Client: The target is a tail fiber protein from Eubacteriales: MDEFLIGEIIPVPYKFVPEFTLYCDGQEYPIQQFQALFALIGIRFGGNGSTTFRVPNLKGFEPNPNIRYAIVTNGIFPDRY
The starting design is a 90-residue minibinder: SEIEEIKRLAKVFVKEVKEKYKKHPSKKKRMKKYHPEGIDIKKWAKAFKKQTPDDKVVLLLLFVKHAFAIAESDEEAEKMLEEFLKLLEQ

Here is the predicted structure of the unmutated complex.
Amino acid sequence: MDEFLIGEIIPVPYKFVPEFTLYCDGQEYPIQQFQALFALIGIRFGGNGSTTFRVPNLKGFEPNPNIRYAIVTNGIFPDRY
Amino acid sequence: SEIEEIKRLAKVFVKEVKEKYKKHPSKKKRMKKYHPEGIDIKKWAKAFKKQTPDDKVVLLLLFVKHAFAIAESDEEAEKMLEEFLKLLEQ
């Protein structure tokens, strides 16, 4: 039984990103939808900081084409991020 | 300097990852599952150099997680990290 921390980067074995994660492709997302994640990472990876922020861009570091790195958006709020 | 900060963070991340895997072995197993044959350290280092500073921090943590998940011992994982850091100095 594993509990994921918000902001944790995990490998997933799918063409699409599992529920409660975002693919780490540098995309921009609305702060309103991902408030807890934004509280942890801010605009470190970009975005306007008022309505949007970006996730890390980890494309090219996957071990094979069927693996993605995803950032957790829902879970336990960490005290050490 | 950037490399000095990366080395400092690497030491912090080693301590954190070793603690995490001891407390949560299933997270270690998950990471190992996706890297059964290991990491291409040279390819990672070459690609790593091209990344933004903030993406480098995330990738450094990810490298440490992979190394300590796939290595047969902490010594082996530390040697993998040392090789990676050495390549970044070139």
Where do they meet?

Consultant: Binder helix 2 lies along target Pro11 and the acidic Asp2, Glu3 and Glu8. Helix 3 covers target Phe61, and helix 4 reaches target Ile9, Phe45, Leu58 and Tyr69. All structures and binding effects here are computed, with no experimental test.

Client: Which way does binding move with binder substitutions Lys27 to Phe and Arg30 to Glu?

Consultant: Downward, by prediction, so the start remains our working design. Lys27 normally pairs with target Glu8, and Arg30 hydrogen-bonds to target Pro11's backbone. The mutant cannot be placed reliably, but trading two positive charges for a negative one probably suits this acidic patch poorly.

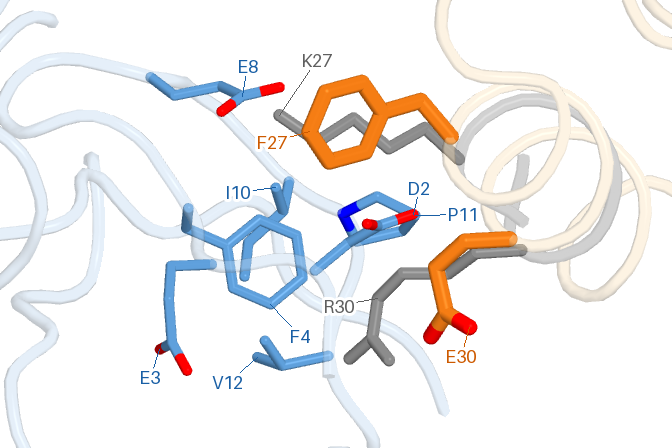
Lys27 to Phe and Arg30 to Glu near target Glu3, Glu8 and Pro11, with old side chains gray, new ones orange and target residues blue. Each close-up shows one of several predicted models, with close polar atoms joined by dashes; the text counts only contacts that most of the models share.

Client: With Arg30 to Tyr and Gln51 to Lys, is binding tightened or loosened?

Consultant: Tightened, as modelled, and both carry forward. Tyr30 keeps the backbone hydrogen bond while laying its ring against target Phe4 and Pro11. In a binder loop, Lys51 preserves contact with target Phe61 and adds hydrogen bonds to target Asn57 and Lys59. Either substitution could explain the gain.

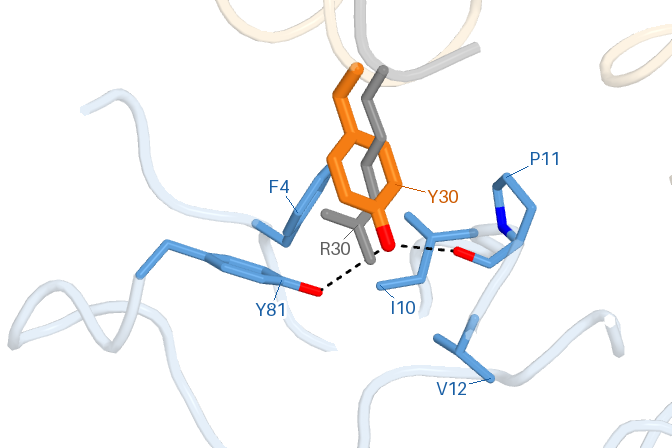
Arg30 to Tyr beside target Phe4 and Pro11.

Client: Would skipping Lys51 to Val with Leu62 to Tyr mean missing a better binder?

Consultant: No, predicted binding falls sharply. Valine cannot make lysine's side-chain hydrogen bonds, and tyrosine may crowd the spot where Leu62 meets target Ile9 and Tyr69, though no dependable bound structure emerges.

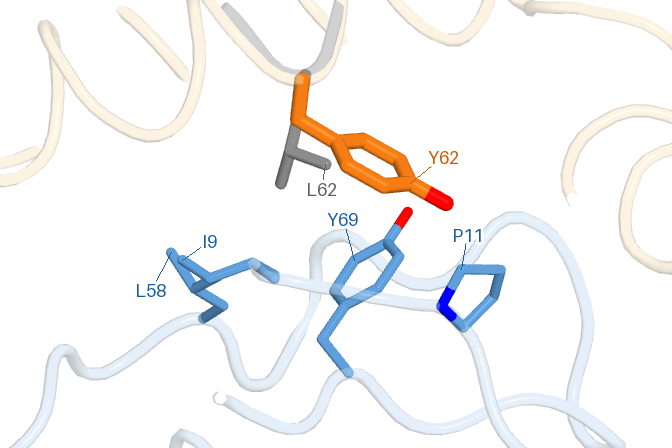
Leu62 to Tyr near target Ile9 and Tyr69.

Client: How does Tyr30 to Ile with Lys51 to Tyr compare with the working design?

Consultant: It is expected to do far worse. Its placement is uncertain, but removing both the ring against target Phe4 and the amine near target Asn57 plausibly costs two anchors.

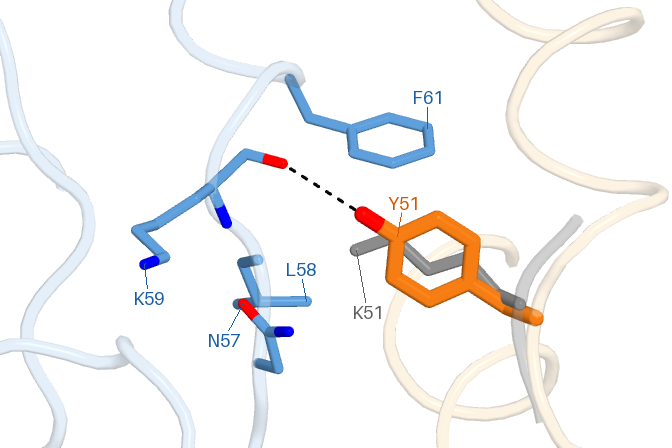
Lys51 to Tyr near target Asn57, Lys59 and Phe61.

Client: What do Met31 to Gln and Phe48 to Leu do to the complex's strength?

Consultant: They weaken it greatly in the model. Gln31 still touches target Pro11, but the smaller Leu48 hardly reaches target Phe61, suggesting a costly loss of aromatic packing. Binder Lys51 also loses its bond to target Lys59.

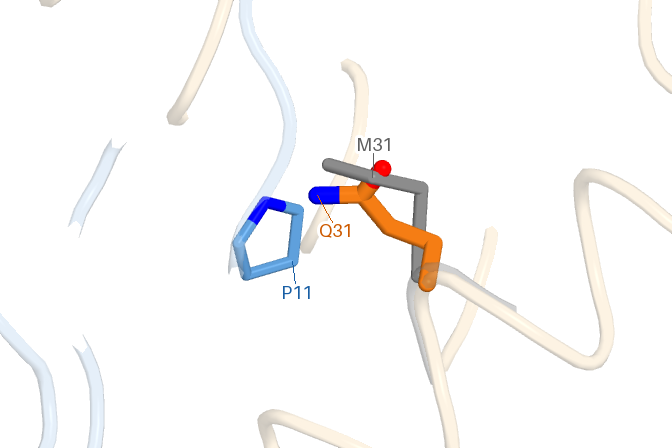
Met31 to Gln beside target Pro11.

Client: Which way does binding move with His24 to Tyr?

Consultant: Downward, the prediction says. Either ring at this loop position rests against target Asp2, but only histidine hydrogen-bonds to it, which probably explains the difference.

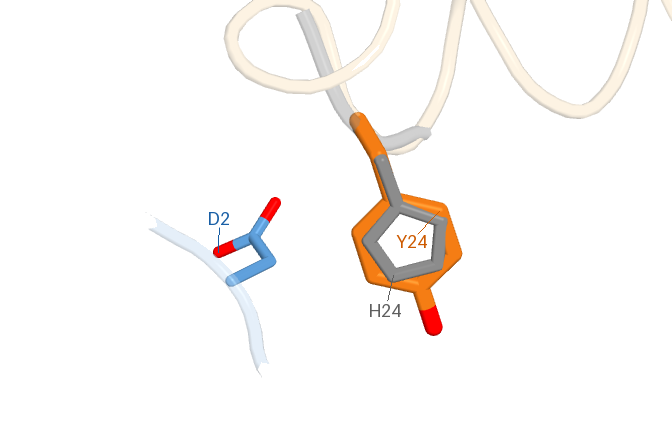
His24 to Tyr beside target Asp2.

Client: Do Asp55 to Trp and Leu59 to Arg tighten or loosen binding?

Consultant: They are predicted to loosen it severely. On helix 4, Asp55 bonds to target Asn57's backbone, and Leu59 lies against target Leu58 and Phe61. The mutant has no trustworthy bound arrangement; added bulk and a charge beside hydrophobic residues may be responsible.

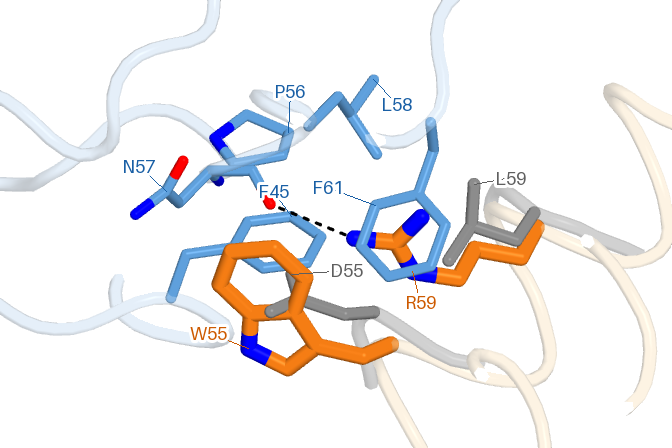
Asp55 to Trp and Leu59 to Arg near target Asn57, Leu58 and Phe61.

Client: Does Tyr34 to Leu with Lys51 to Asp deserve a place on my panel?

Consultant: No, expected binding drops steeply. Tyr34's ring spans target Pro11, Pro13 and Ile67, which leucine may cover poorly, and aspartate cannot donate lysine's hydrogen bonds. That is inference, since the mutant's position is unresolved.

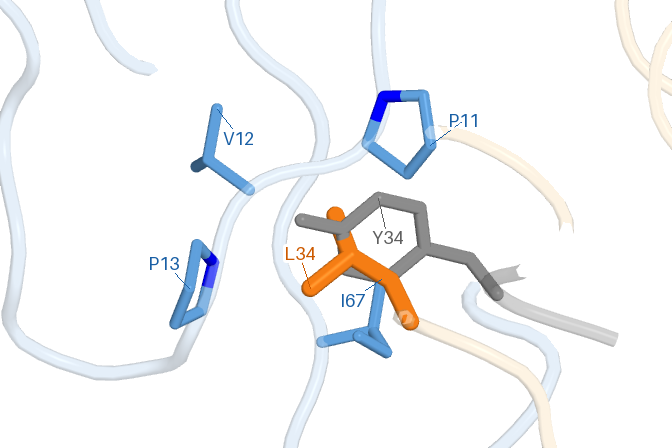
Tyr34 to Leu near target Pro11, Pro13 and Ile67.

Client: Evaluate Tyr34 to Pro with Lys51 to Gln against the working design.

Consultant: It falls far short in the predictions. Pro34 keeps target Pro11 but exchanges target Pro13 and Ile67 for Pro63 and Tyr81, and may distort helix 2. Gln51 touches target Phe61 without lysine's hydrogen bonds.

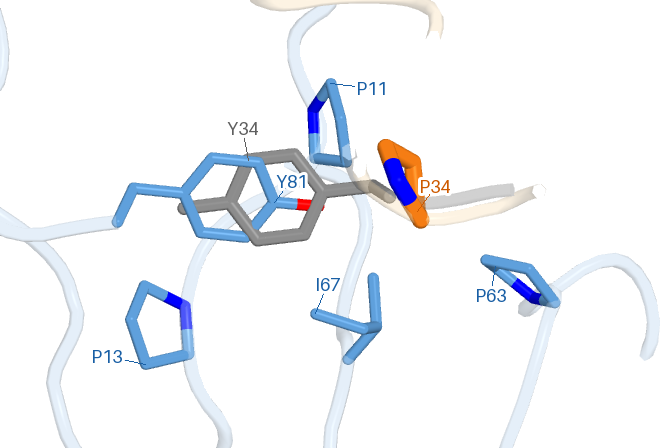
Tyr34 to Pro among target Pro11, Pro13, Pro63, Ile67 and Tyr81.

Client: What do Lys43 to Thr and Leu59 to Ala do to the complex?

Consultant: They strengthen it greatly, as computed, and both join the working design. Position 43, on helix 3, only grazes target Gly60 either way. Ala59 gives up target Leu58 but keeps Phe61, while binder Ala47 and Val58 gain contact with target Gly60 and Pro56, respectively. A smaller side chain may let the helices settle closer, though neither substitution is tested alone.

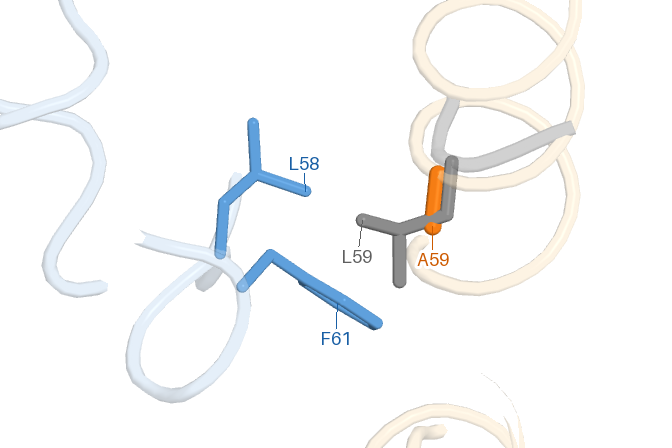
Leu59 to Ala beside target Leu58 and Phe61.

Client: Where does binding go with Ser26 to His and Met31 to Glu?

Consultant: Down, according to the model. His26 engages target Glu3 in place of Met1 and Asp2, and binder His24 and Lys27 also lose target Asp2. Glu31 scarcely reaches target Pro11, where methionine fits. A new bond from binder Lys65 to target Ile9's backbone apparently cannot compensate.

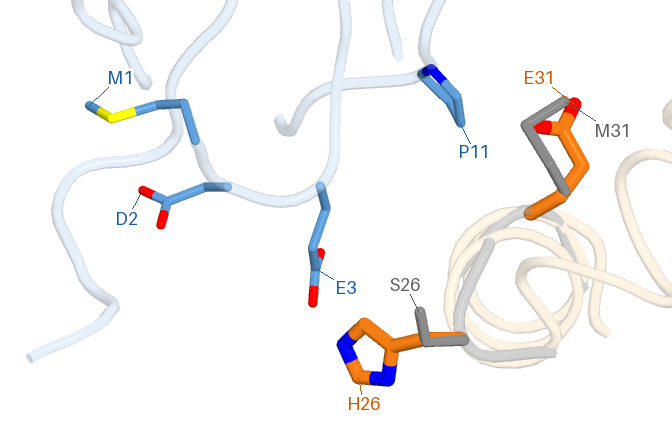
Ser26 to His and Met31 to Glu near target Met1, Asp2, Glu3 and Pro11.

Client: With His66 to Ile, is binding tighter or looser?

Consultant: Tighter, by prediction, so it carries forward. This helix 4 position loses its hydrogen bond and most of its contact with target Tyr69, and binder Tyr30 loses target Ile10. However, binder His35 now nestles against target Pro11 and Tyr69, so the benefit may be indirect.

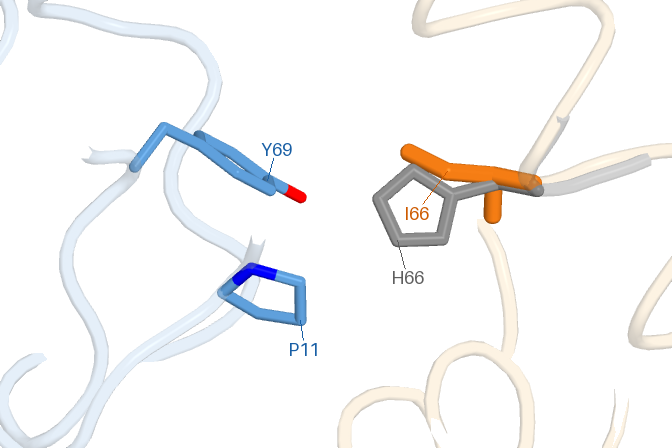
His66 to Ile near target Pro11 and Tyr69.

Client: Would I miss a better binder by leaving out Glu37 to Asp?

Consultant: No, predicted binding is about the same, and Glu37 stays. This loop residue only brushes target Pro63, and the shorter aspartate makes no lasting contact, so little seems at stake.

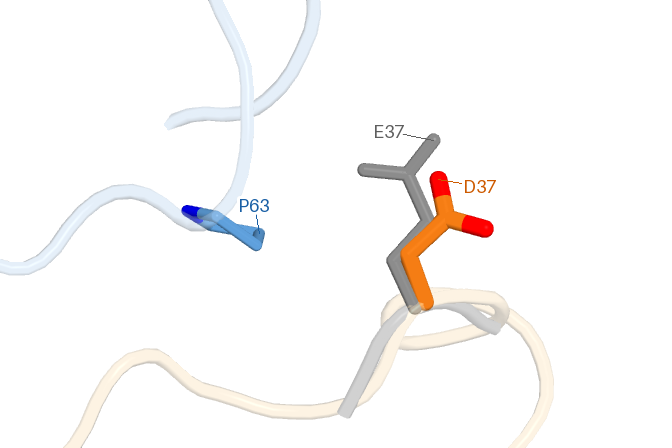
Glu37 to Asp near target Pro63.

Client: How does Tyr34 to His with His35 to Arg measure up?

Consultant: It is expected to underperform the working design. The smaller His34 loses target Pro13. In the adjoining loop, Arg35 keeps target Pro63 but loses Pro11 and the hydrogen bond to Tyr69. The original rings seem to fit this proline-rich surface better.

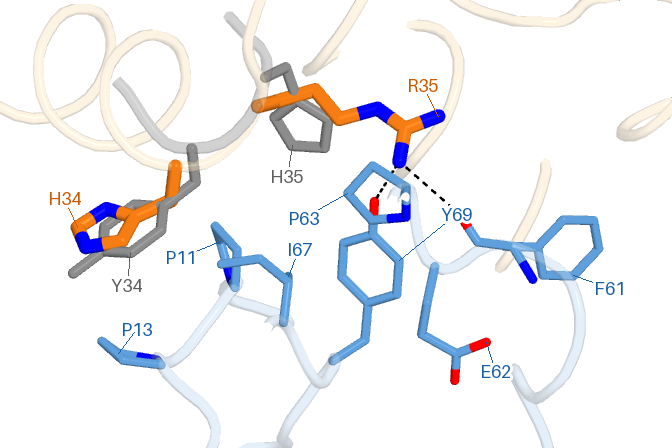
Tyr34 to His and His35 to Arg near target Pro11, Pro13, Pro63 and Tyr69.

Client: What does Tyr34 to Phe do to binding strength?

Consultant: Nothing notable in the model, so Tyr34 stays. Phenylalanine covers the same target residues plus Val12, suggesting that the ring matters more than the hydroxyl.

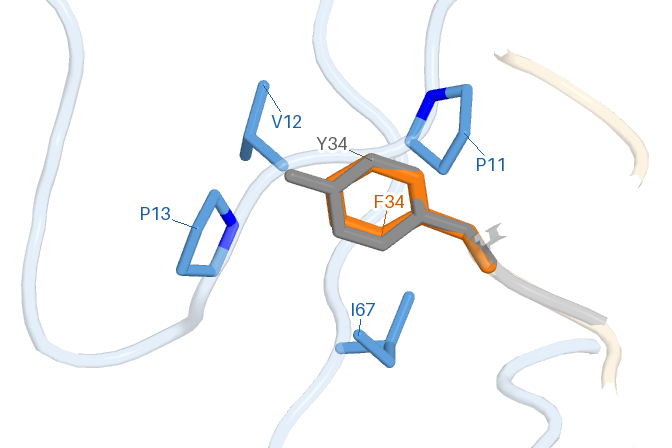
Tyr34 to Phe beside target Pro11, Val12, Pro13 and Ile67.

Client: Which direction does binding take with Trp44 to Val and Lys51 to Pro?

Consultant: Sharply downward, as predicted. Val44 still meets target Phe61, though it offers less surface than tryptophan. Pro51 holds no stable target contact and may also reshape the loop.

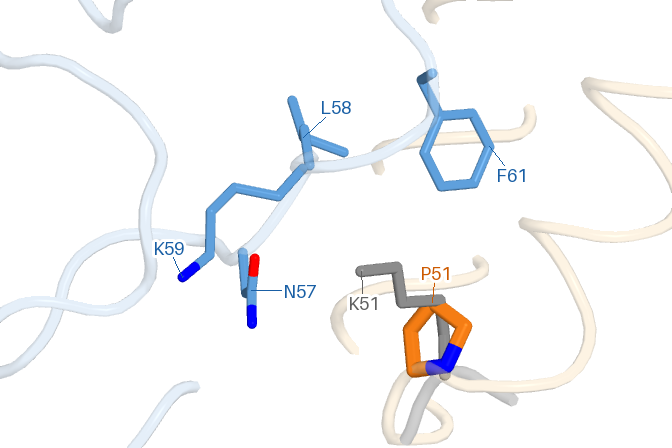
Lys51 to Pro near target Asn57, Lys59 and Phe61.

Client: Do Met31 to Trp and Lys51 to Leu tighten or loosen the complex?

Consultant: They loosen it, going by the model. Trp31 extends beyond target Pro11 to Ile9 and Ile10, but Leu51 touches target Phe61 without hydrogen bonding. Binder Ala59 and Leu62 also lose target Phe61 and Ile9, respectively. The extra packing apparently fails to cover those losses.

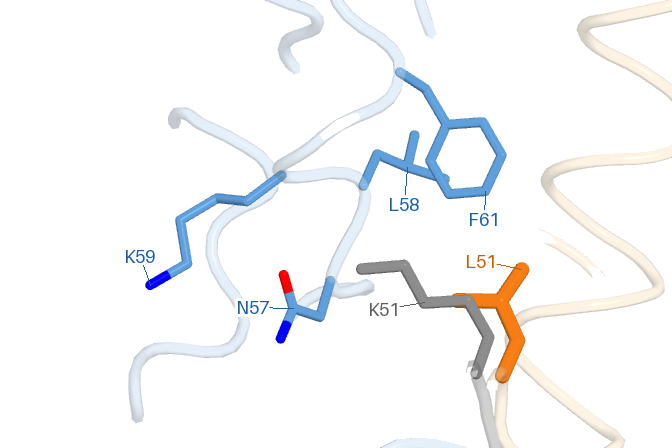
Lys51 to Leu near target Asn57, Lys59 and Phe61.

Client: Which design ranks best overall?

Consultant: The one combining Arg30 to Tyr, Lys43 to Thr, Gln51 to Lys, Leu59 to Ala and His66 to Ile. It is predicted to bind far better than the start, with a confidently modelled interface: SEIEEIKRLAKVFVKEVKEKYKKHPSKKKYMKKYHPEGIDIKTWAKAFKKKTPDDKVVALLLFVKIAFAIAESDEEAEKMLEEFLKLLEQ

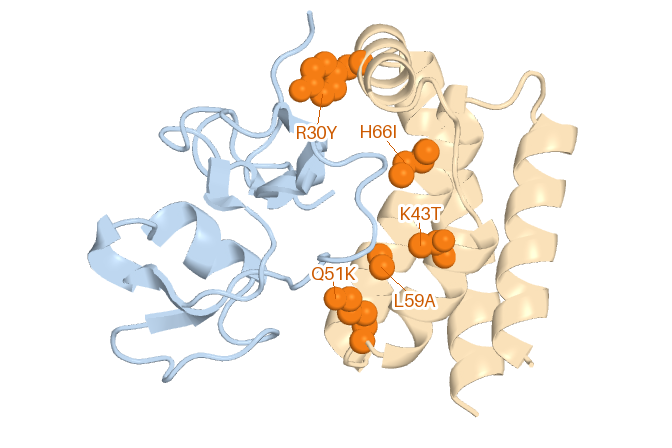
The final complex, with the target pale blue, the binder pale orange and side chains that differ from the start as orange spheres.

Client: So what does this target want from a binder?

Consultant: The predictions favor hydrophobic cover on two patches. Around target Pro11, that means binder Tyr30, Met31, His35 and either Tyr or Phe at 34. Around target Phe61, it means binder Trp44 and Phe48 with small Ala47 and Ala59. Between them, binder Val58 and Leu62 cover target Ile9, and isoleucine is preferred to histidine at 66.

The favored polar contacts are binder Lys51 and Asp55 bonding to the target's Asn57 loop, His24 and Ser26 bonding to target Asp2, and Lys20 and Lys27 pairing with target Glu8.

The predictions argue against acidic residues at 30 or 31, bulky replacements at 55, 59 or 62, and giving up Lys51. Those warnings come from paired substitutions, so each position's share remains uncertain.